# Mutating a minibinder against an mRNA interferase

The target was an mRNA interferase from Eubacteriales.

Target sequence: MTTFNKYDVIFGEFPDNDGSIQSGYRPGIVIQNNIGNKYSPTLIVMPLTSRLKNLEQATHLFIKHSKENGLKRDSILLAEQISTINKEKAKKIGHIEDRMLQKDIFKCFIYSAAYGERDADLKELKMS

Starting binder sequence: SDEEEIRRLFKELIRLALELFEEDPSFGSSDEIDILIDLRQFLLQGGPFDRRTRRAAIRDARALIRVFRRALREFRRAKS

Structure prediction before any mutation:
């Protein structure tokens, strides 16, 4: 019965969806959902990669490693690869404490939603 | 359909949220906006909420749109 909170950093098993999502065990940032039931066996997570690439993309965000967040290496949040994962396949390794960073993470979640809905006006906002 | 309405409401909420990020320094800190996360999860999974859950999500999303629109108007008025 592992409990996770929004902005927890986890290490967990990401599924291989349509081949565009990073699969396997890797770190990620929890963005909590509560429609229907707080006791859902799943949680929504955006994966992290230590390959520092394409920071200009609206759905990518640099995350500096720290004791508080539990990351061993500086990482990039890949919000466009947002996934639902099984809570039993995840372990909390830290938490994002910085409120300004939390706001940036949530903004990346919003941009990932814009890409998923293919609304051109929403996708262009960060580029201005 | 309920799915079409959820998608429409979600798009409007996302548009308002992006505007509020620019206006309200405290936006994004409240648990009240977690409905956005739940709607995104629904749309990502293509998944079947039961009817009661879908209707609750629609009701809550409509209420949140009114909250976002009011907040945006109040911030713009206060800056003028």
């Amino acid at each position: 019965m592992t409990t996770f909170n929004k902005y927890d950093v986890i290490f967990g098993e990401f599924p291989d969806n349509d081949g565009s999502i990073q699969s396997g065990y890797r770190p990620g940032i929890v963005i909590q959902n509560n429609i229907g039931n707080k006791y859902s066996p799943t949680l929504i997570v955006m994966p992290l990669t230590s390959r520092l690439k394409n920071l200009e993309q609206a759905t990518h965000l640099f995350i500096k490693h720290s004791k508080e967040n539990g990351l061993k290496r500086d990482s990039i949040l890949l919000a466009e690869q947002i996934s639902t994962i099984n809570k039993e396949k995840a372990k909390k390794i830290g938490h994002i404490e910085d409120r300004m960073l939390q706001k940036d993470i949530f903004k990346c979640f919003i941009y990932s939603a814009a890409y998923g809905e293919r609304d051109a006006d929403l996708k262009e906002l960060k580029m201005s | 359909s309920d799915e079409e309405e959820i998608r429409r409401l979600f798009k409007e909420l996302i548009r308002l949220a992006l505007e509020l990020f620019e206006e309200d320094p405290s936006f994004g800190s409240s648990d009240e906006i977690d409905i956005l996360i739940d709607l995104r999860q629904f749309l990502l999974q293509g998944g079947p909420f039961d009817r009661r859950t879908r209707r609750a999500a629609i009701r809550d999303a409509r209420a949140l749109i009114r909250v976002f629109r009011r907040a945006l108007r109040e911030f713009r008025r206060a800056k003028s």

Every structure and every effect on binding described here was computed by a predictive model, and none was measured.

## Round 1: Ile33→Glu

Ile33, in the binder's second helix, lay against target Phe106. According to the structural model, Ile33→Glu greatly increased binding, and the mutant became the reference.

Glu33 kept the Phe106 contact while forming salt bridges with target Lys6 and Lys103 and a hydrogen bond to Tyr7. The binder shifted, and its Ser30 gained a hydrogen bond to target Lys6. Glutamate probably suited this spot because its methylenes could cover the ring while its carboxylate reached the lysines.

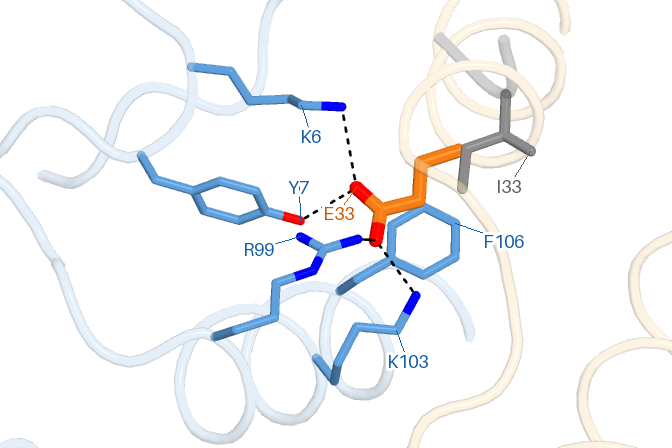
Ile33→Glu, with the old side chain in gray, the new one in orange, and target Lys6, Tyr7, Arg99, Lys103 and Phe106 in blue. The close-ups each come from a single predicted structure, whose polar contacts are dashed; only those that persist from model to model count as bonds in the text.

## Round 2: Ser29→Trp

Ser29, in the loop between the binder's first two helices, only grazed target Lys103. The predicted effect of Ser29→Trp on binding, judged against the reference, was a reduction, so serine stayed.

Trp29 reached target Phe106, but the backbone hydrogen bonds from binder Phe27 and Gly28 to target Lys103 disappeared, as did the Ser30 bond to Lys6. The indole likely gained its contact by rearranging the loop.

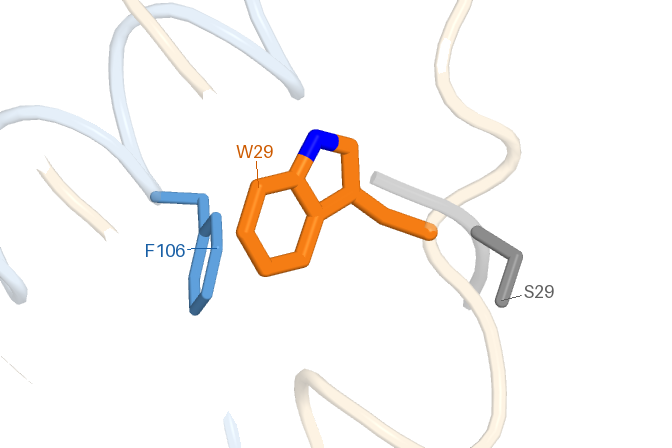
Ser29→Trp beside target Phe106.

## Round 3: Gln45→Leu

Gln45, in the binder's second helix, made marginal contact with target Thr84. Following Gln45→Leu, the modelled complex showed essentially unchanged binding, and the reference stood.

Leu45 found no consistent partner, suggesting that the position was too peripheral for added hydrophobicity to count.

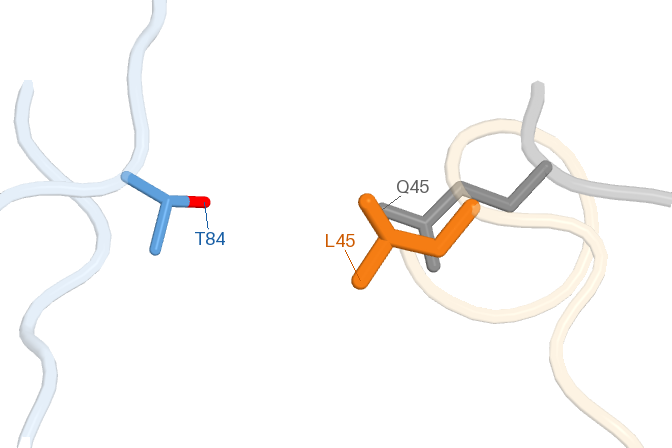
Gln45→Leu with target Thr84.

## Round 4: Pro25→Phe

Pro25, in the binder's loop, brushed target Met100 and Lys103. Introducing Pro25→Phe left predicted affinity about the same, and the mutation was not kept.

The ring settled nowhere on the target, and the Phe27 backbone bond to target Lys103 was among the contacts lost. Apparently neither that bond nor the proline was essential.

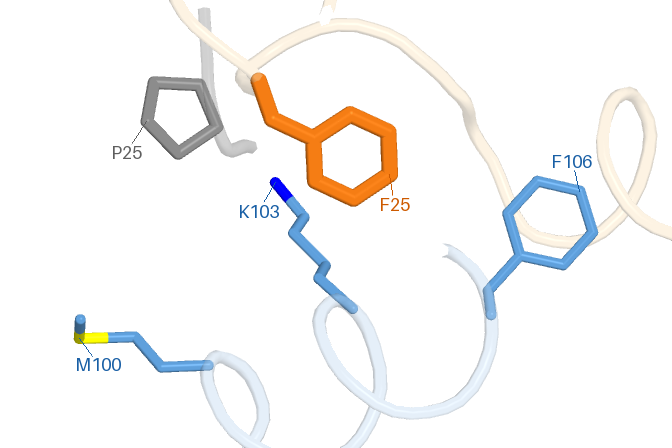
Pro25→Phe with target Met100, Lys103 and Phe106.

## Round 5: Leu18→Phe

Leu18, in the binder's first helix, rested against target Ile110 and Tyr111. In the model, Leu18→Phe decreased binding, so leucine was retained.

Phe18 kept those partners and added target Ala114, Leu125 and Lys126, yet binder Ser30 lost its hydrogen bond to Lys6. The larger side chain may have altered how the binder sat, at a cost that outweighed the extra packing.

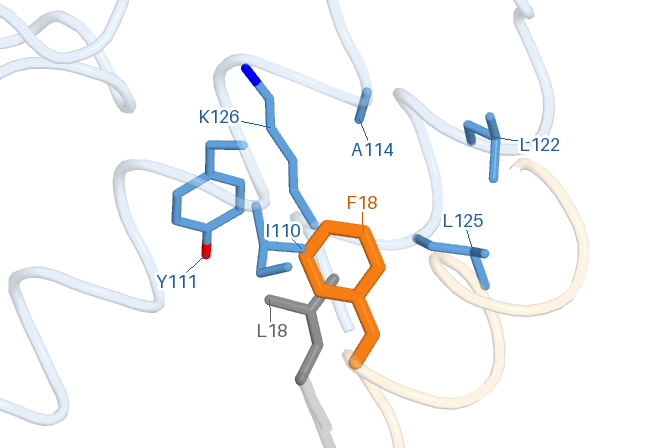
Leu18→Phe among target Ile110, Tyr111, Ala114, Leu125 and Lys126.

## Round 6: Phe27→Gly

Phe27, in the binder's loop, hydrogen-bonded to target Lys103 through its backbone. The computed effect of Phe27→Gly was weaker binding than the reference, and it was discarded.

Gly27 only skimmed Lys103, and the Ser30 bond to target Lys6 was lost again. Glycine offers the same backbone groups, so the phenylalanine had probably helped hold the loop in shape.

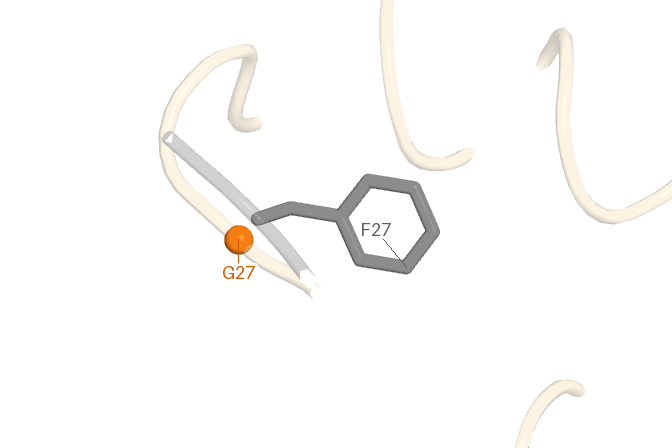
Phe27→Gly, with no target residue near enough to be drawn.

## Round 7: Phe10→Val + Ala17→Phe + Glu33→Asp

In the binder's first helix, Phe10 contacted target Ala113 and Glu117, while Ala17 had no regular partner. Binder Glu33 engaged target Lys6, Tyr7, Lys103 and Phe106. Following the three mutations, the complex showed severely impaired binding in the prediction, and none was kept.

The binder shifted, with Val10 disengaged and Phe17 against target Phe106 and Ile110. Asp33 retained Lys103 and Phe106 but lost Lys6 and Tyr7, plausibly for lack of reach. Any of the three could have contributed to the drop.

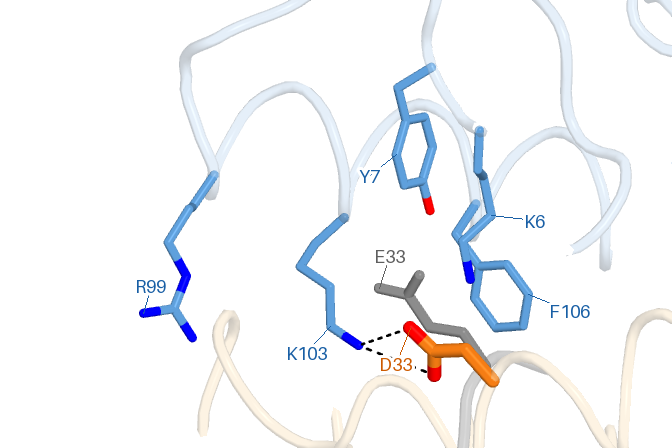
Glu33→Asp with target Lys6, Tyr7, Arg99, Lys103 and Phe106.

## Round 8: Arg40→His

Arg40, in the binder's second helix, lay across target Phe109 and Ala113 and formed a salt bridge with Glu117. Introducing Arg40→His increased predicted affinity, and it joined Glu33 in the reference.

His40 kept only the Phe109 contact. Elsewhere, target Lys103 took a backbone hydrogen bond from binder Ser26 instead of Phe27 and lost its salt bridge with binder Glu33. A compact ring may have suited the apolar surface around Phe109 better than a long charged chain, though the contacts alone did not explain the gain.

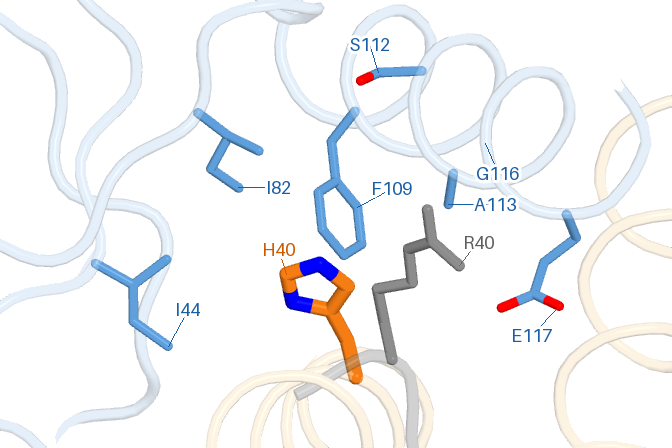
Arg40→His with target Ile44, Ile82, Phe109, Ala113 and Glu117.

## Round 9: Ser30→Asp

Ser30, at the start of the binder's second helix, hydrogen-bonded to target Lys6 through both backbone and hydroxyl. According to the model, Ser30→Asp decreased binding, and the reference stood.

Asp30 left Lys6 for a salt bridge with target Arg99. That charge pair seemingly could not replace the serine's specific hydrogen bonding.

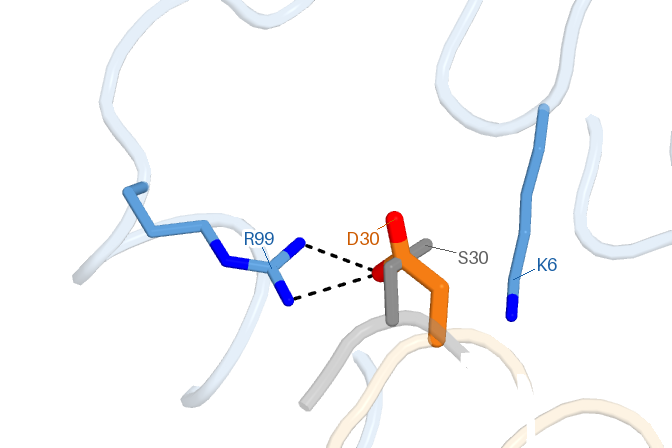
Ser30→Asp with target Lys6 and Arg99.

## Round 10: Leu43→Tyr

Leu43, in the binder's second helix, had only a glancing contact with target Glu117. Judged against the reference, the predicted effect of Leu43→Tyr was a reduction in binding, and it was dropped.

Tyr43 engaged Glu117 no better, while binder Glu33 and Ile37 lost their packing against target Tyr7 and Gln32, respectively. Nothing local explained the result.

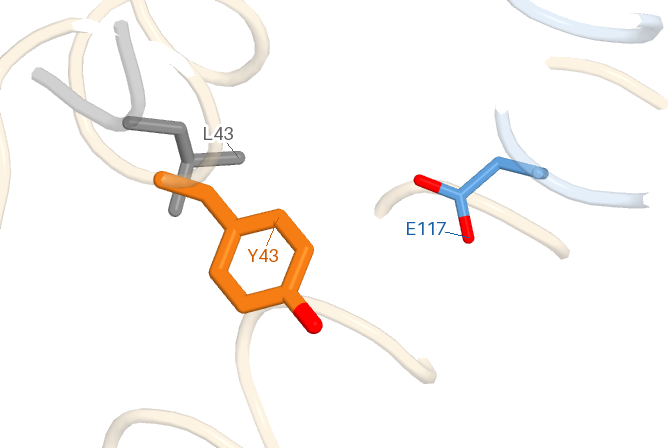
Leu43→Tyr near target Glu117.

## Round 11: Phe21→Leu

Phe21, in the binder's first helix, sat against target Phe106 and Lys107. Following Phe21→Leu, the modelled complex showed impaired binding, so phenylalanine stayed.

Leu21 touched target Lys107 and Ile110, and binder Ser30 lost its hydrogen bonds to Lys6. The bulk of an aromatic ring may have helped seat the neighbouring loop and the start of the second helix.

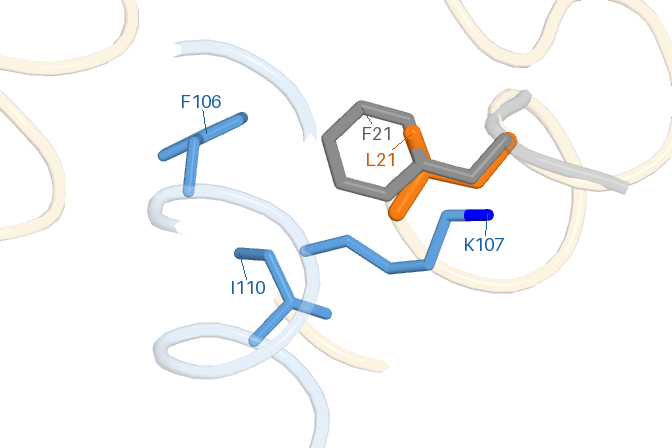
Phe21→Leu with target Phe106, Lys107 and Ile110.

## Round 12: Ser29→Asn

In this reference, binder Ser29 just reached target Arg99. Introducing Ser29→Asn sharply decreased predicted affinity, and it was rejected.

Asn29 merely grazed target Lys103, while its neighbour Ser30 let go of target Lys6. As with tryptophan, the damage was probably indirect, through the loop's conformation, although the contacts did not account for its size.

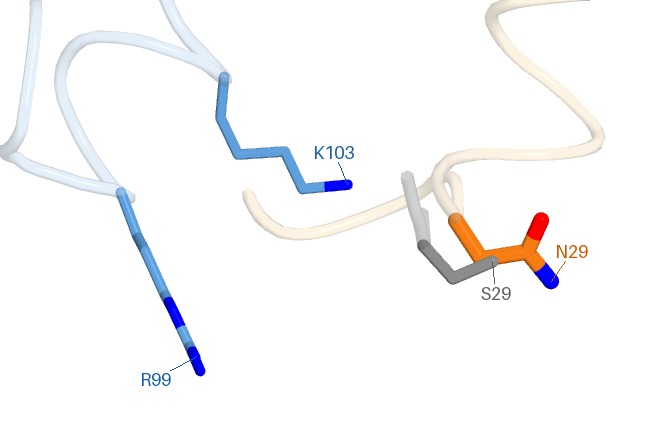
Ser29→Asn with target Arg99 and Lys103.

## Round 13: Leu13→Ala + Ala17→Gly + Ser30→Asp

Leu13 and Ala17, in the binder's first helix, had no lasting target contacts, whereas Ser30 held target Lys6. The model had the combination greatly decreasing binding, and the reference was retained.

Ala13 and Gly17 stayed off the target, and Asp30 again traded Lys6 for Arg99. The loss exceeded that of Ser30→Asp alone, perhaps because trimming the other side chains destabilised the helix or its packing within the binder.

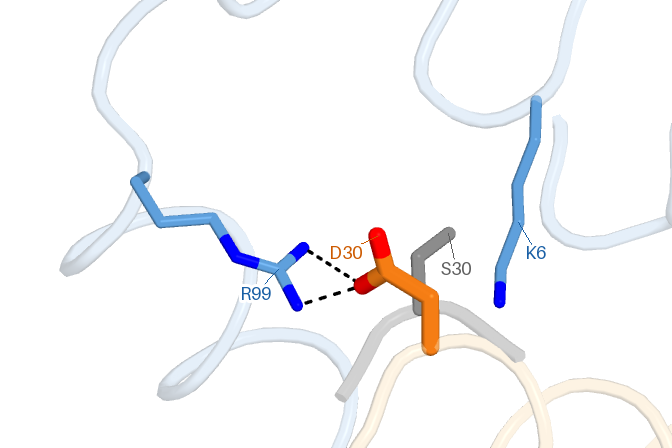
Ser30→Asp in the triple mutant, with target Lys6 and Arg99.

## Round 14: Phe21→Tyr + Asp38→Thr + His40→Tyr

Binder Phe21 contacted target Phe106 and Lys107. On the binder's second helix, Asp38 hydrogen-bonded to target Asn33 and His40 leaned on target Phe109. The predicted effect of the three mutations was an improvement in binding, and all entered the reference.

Tyr40 extended across target Ile44, Ile82 and Phe109, Thr38 kept the Asn33 bond, and Tyr21 met target Lys107 and Ile110. Binder Pro25 and Gln41 gained hydrogen bonds to target Lys107 and the Asn33 backbone, respectively. Fuller coverage of the hydrophobic patch by Tyr40 was a plausible contributor, but no mutation was tested alone.

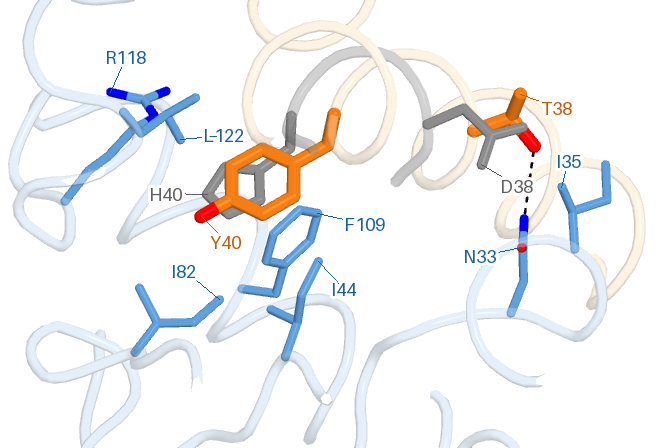
His40→Tyr + Asp38→Thr with target Asn33, Ile35, Ile44, Ile82 and Phe109.

## Round 15: Leu18→Phe + Pro25→Tyr + Leu44→Gln

Binder Leu18 touched target Ile110 and Tyr111, the Pro25 backbone bonded to target Lys107, and Leu44, in the second helix, met target Ile44. Following the three mutations, computed binding was roughly unchanged, and none was carried forward.

Phe18 contacted target Tyr111 and Ala114, Tyr25 had no stable partner, and Gln44 scarcely reached Ile44. New hydrogen bonds, from binder Glu22 to target Tyr111 and binder Gly28 to target Arg99, may have offset the losses. Unlike in round 5, Phe18 coexisted with the Ser30 bond to Lys6.

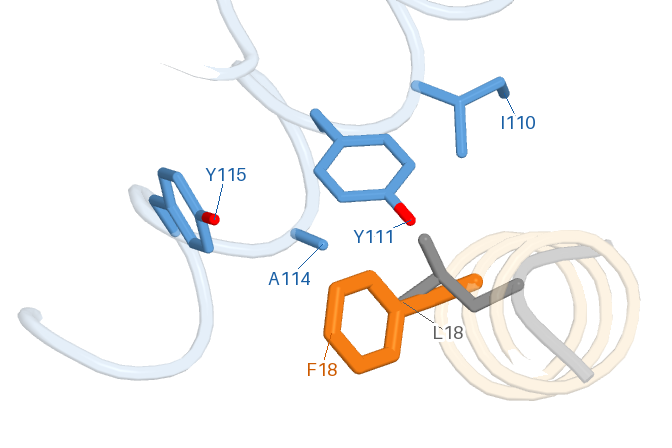
Leu18→Phe with target Ile110, Tyr111, Ala114 and Tyr115.

## Round 16: Ser29→Thr

Binder Ser29 still lay at the fringe of target Arg99. Introducing Ser29→Thr left predicted affinity about the same, and serine was kept.

Thr29 made the same faint contact, and the other contacts held. A small hydroxyl side chain apparently preserved a loop geometry that tryptophan and asparagine had disturbed.

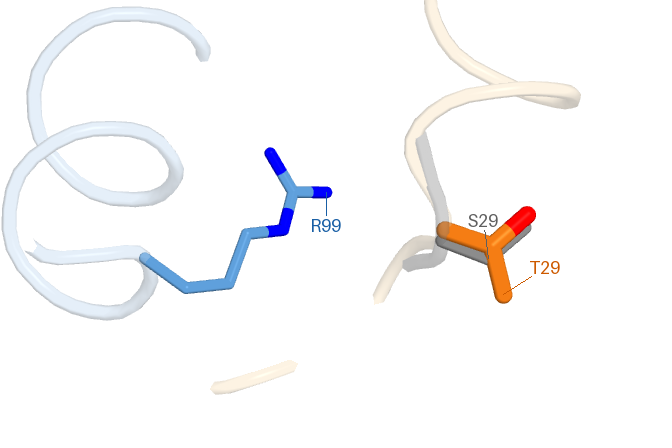
Ser29→Thr near target Arg99.

## The final design and what the target favored

The best design was the reference from round 14, predicted to bind far better than the start, with a confidently modelled interface. It carried Phe21→Tyr + Ile33→Glu + Asp38→Thr + Arg40→Tyr.

Final binder sequence: SDEEEIRRLFKELIRLALELYEEDPSFGSSDEEDILITLYQFLLQGGPFDRRTRRAAIRDARALIRVFRRALREFRRAKS

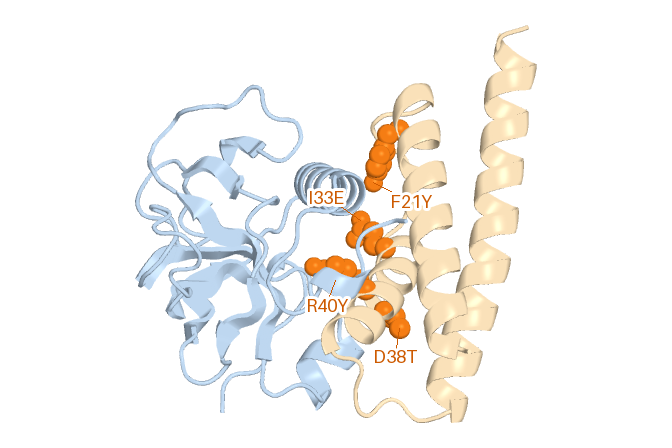
The whole final complex, with the target in pale blue, the binder in pale orange, and side chains that differ from the start as orange spheres.

The predictions favored a hydrophobic face, made of binder Phe10, Ile14, Leu18, Tyr21, Leu36 and Ile37, against the target helix spanning Phe106 to Ala114. Position 21 fared better with an aromatic ring than with leucine. Position 40 preferred histidine to arginine beside target Phe109, and tyrosine there, in the best combination, also covered target Ile44 and Ile82.

Beside that face they favored precise polar contacts. Glutamate at binder position 33, reaching target Lys6 and Tyr7, gave the largest single gain. Serine at 30 also held Lys6, and every mutant that lost this bond was predicted to bind worse. Binder Thr38 and Gln41 supplied hydrogen bonds to target Asn33, and position 29 tolerated serine or threonine.

The predictions disfavored tryptophan or asparagine at binder position 29, glycine at 27, aspartate at 30, tyrosine at 43 and, on its own, phenylalanine at 18. Extra contacts did not pay when they came at the expense of the hydrogen bonding around target Lys6.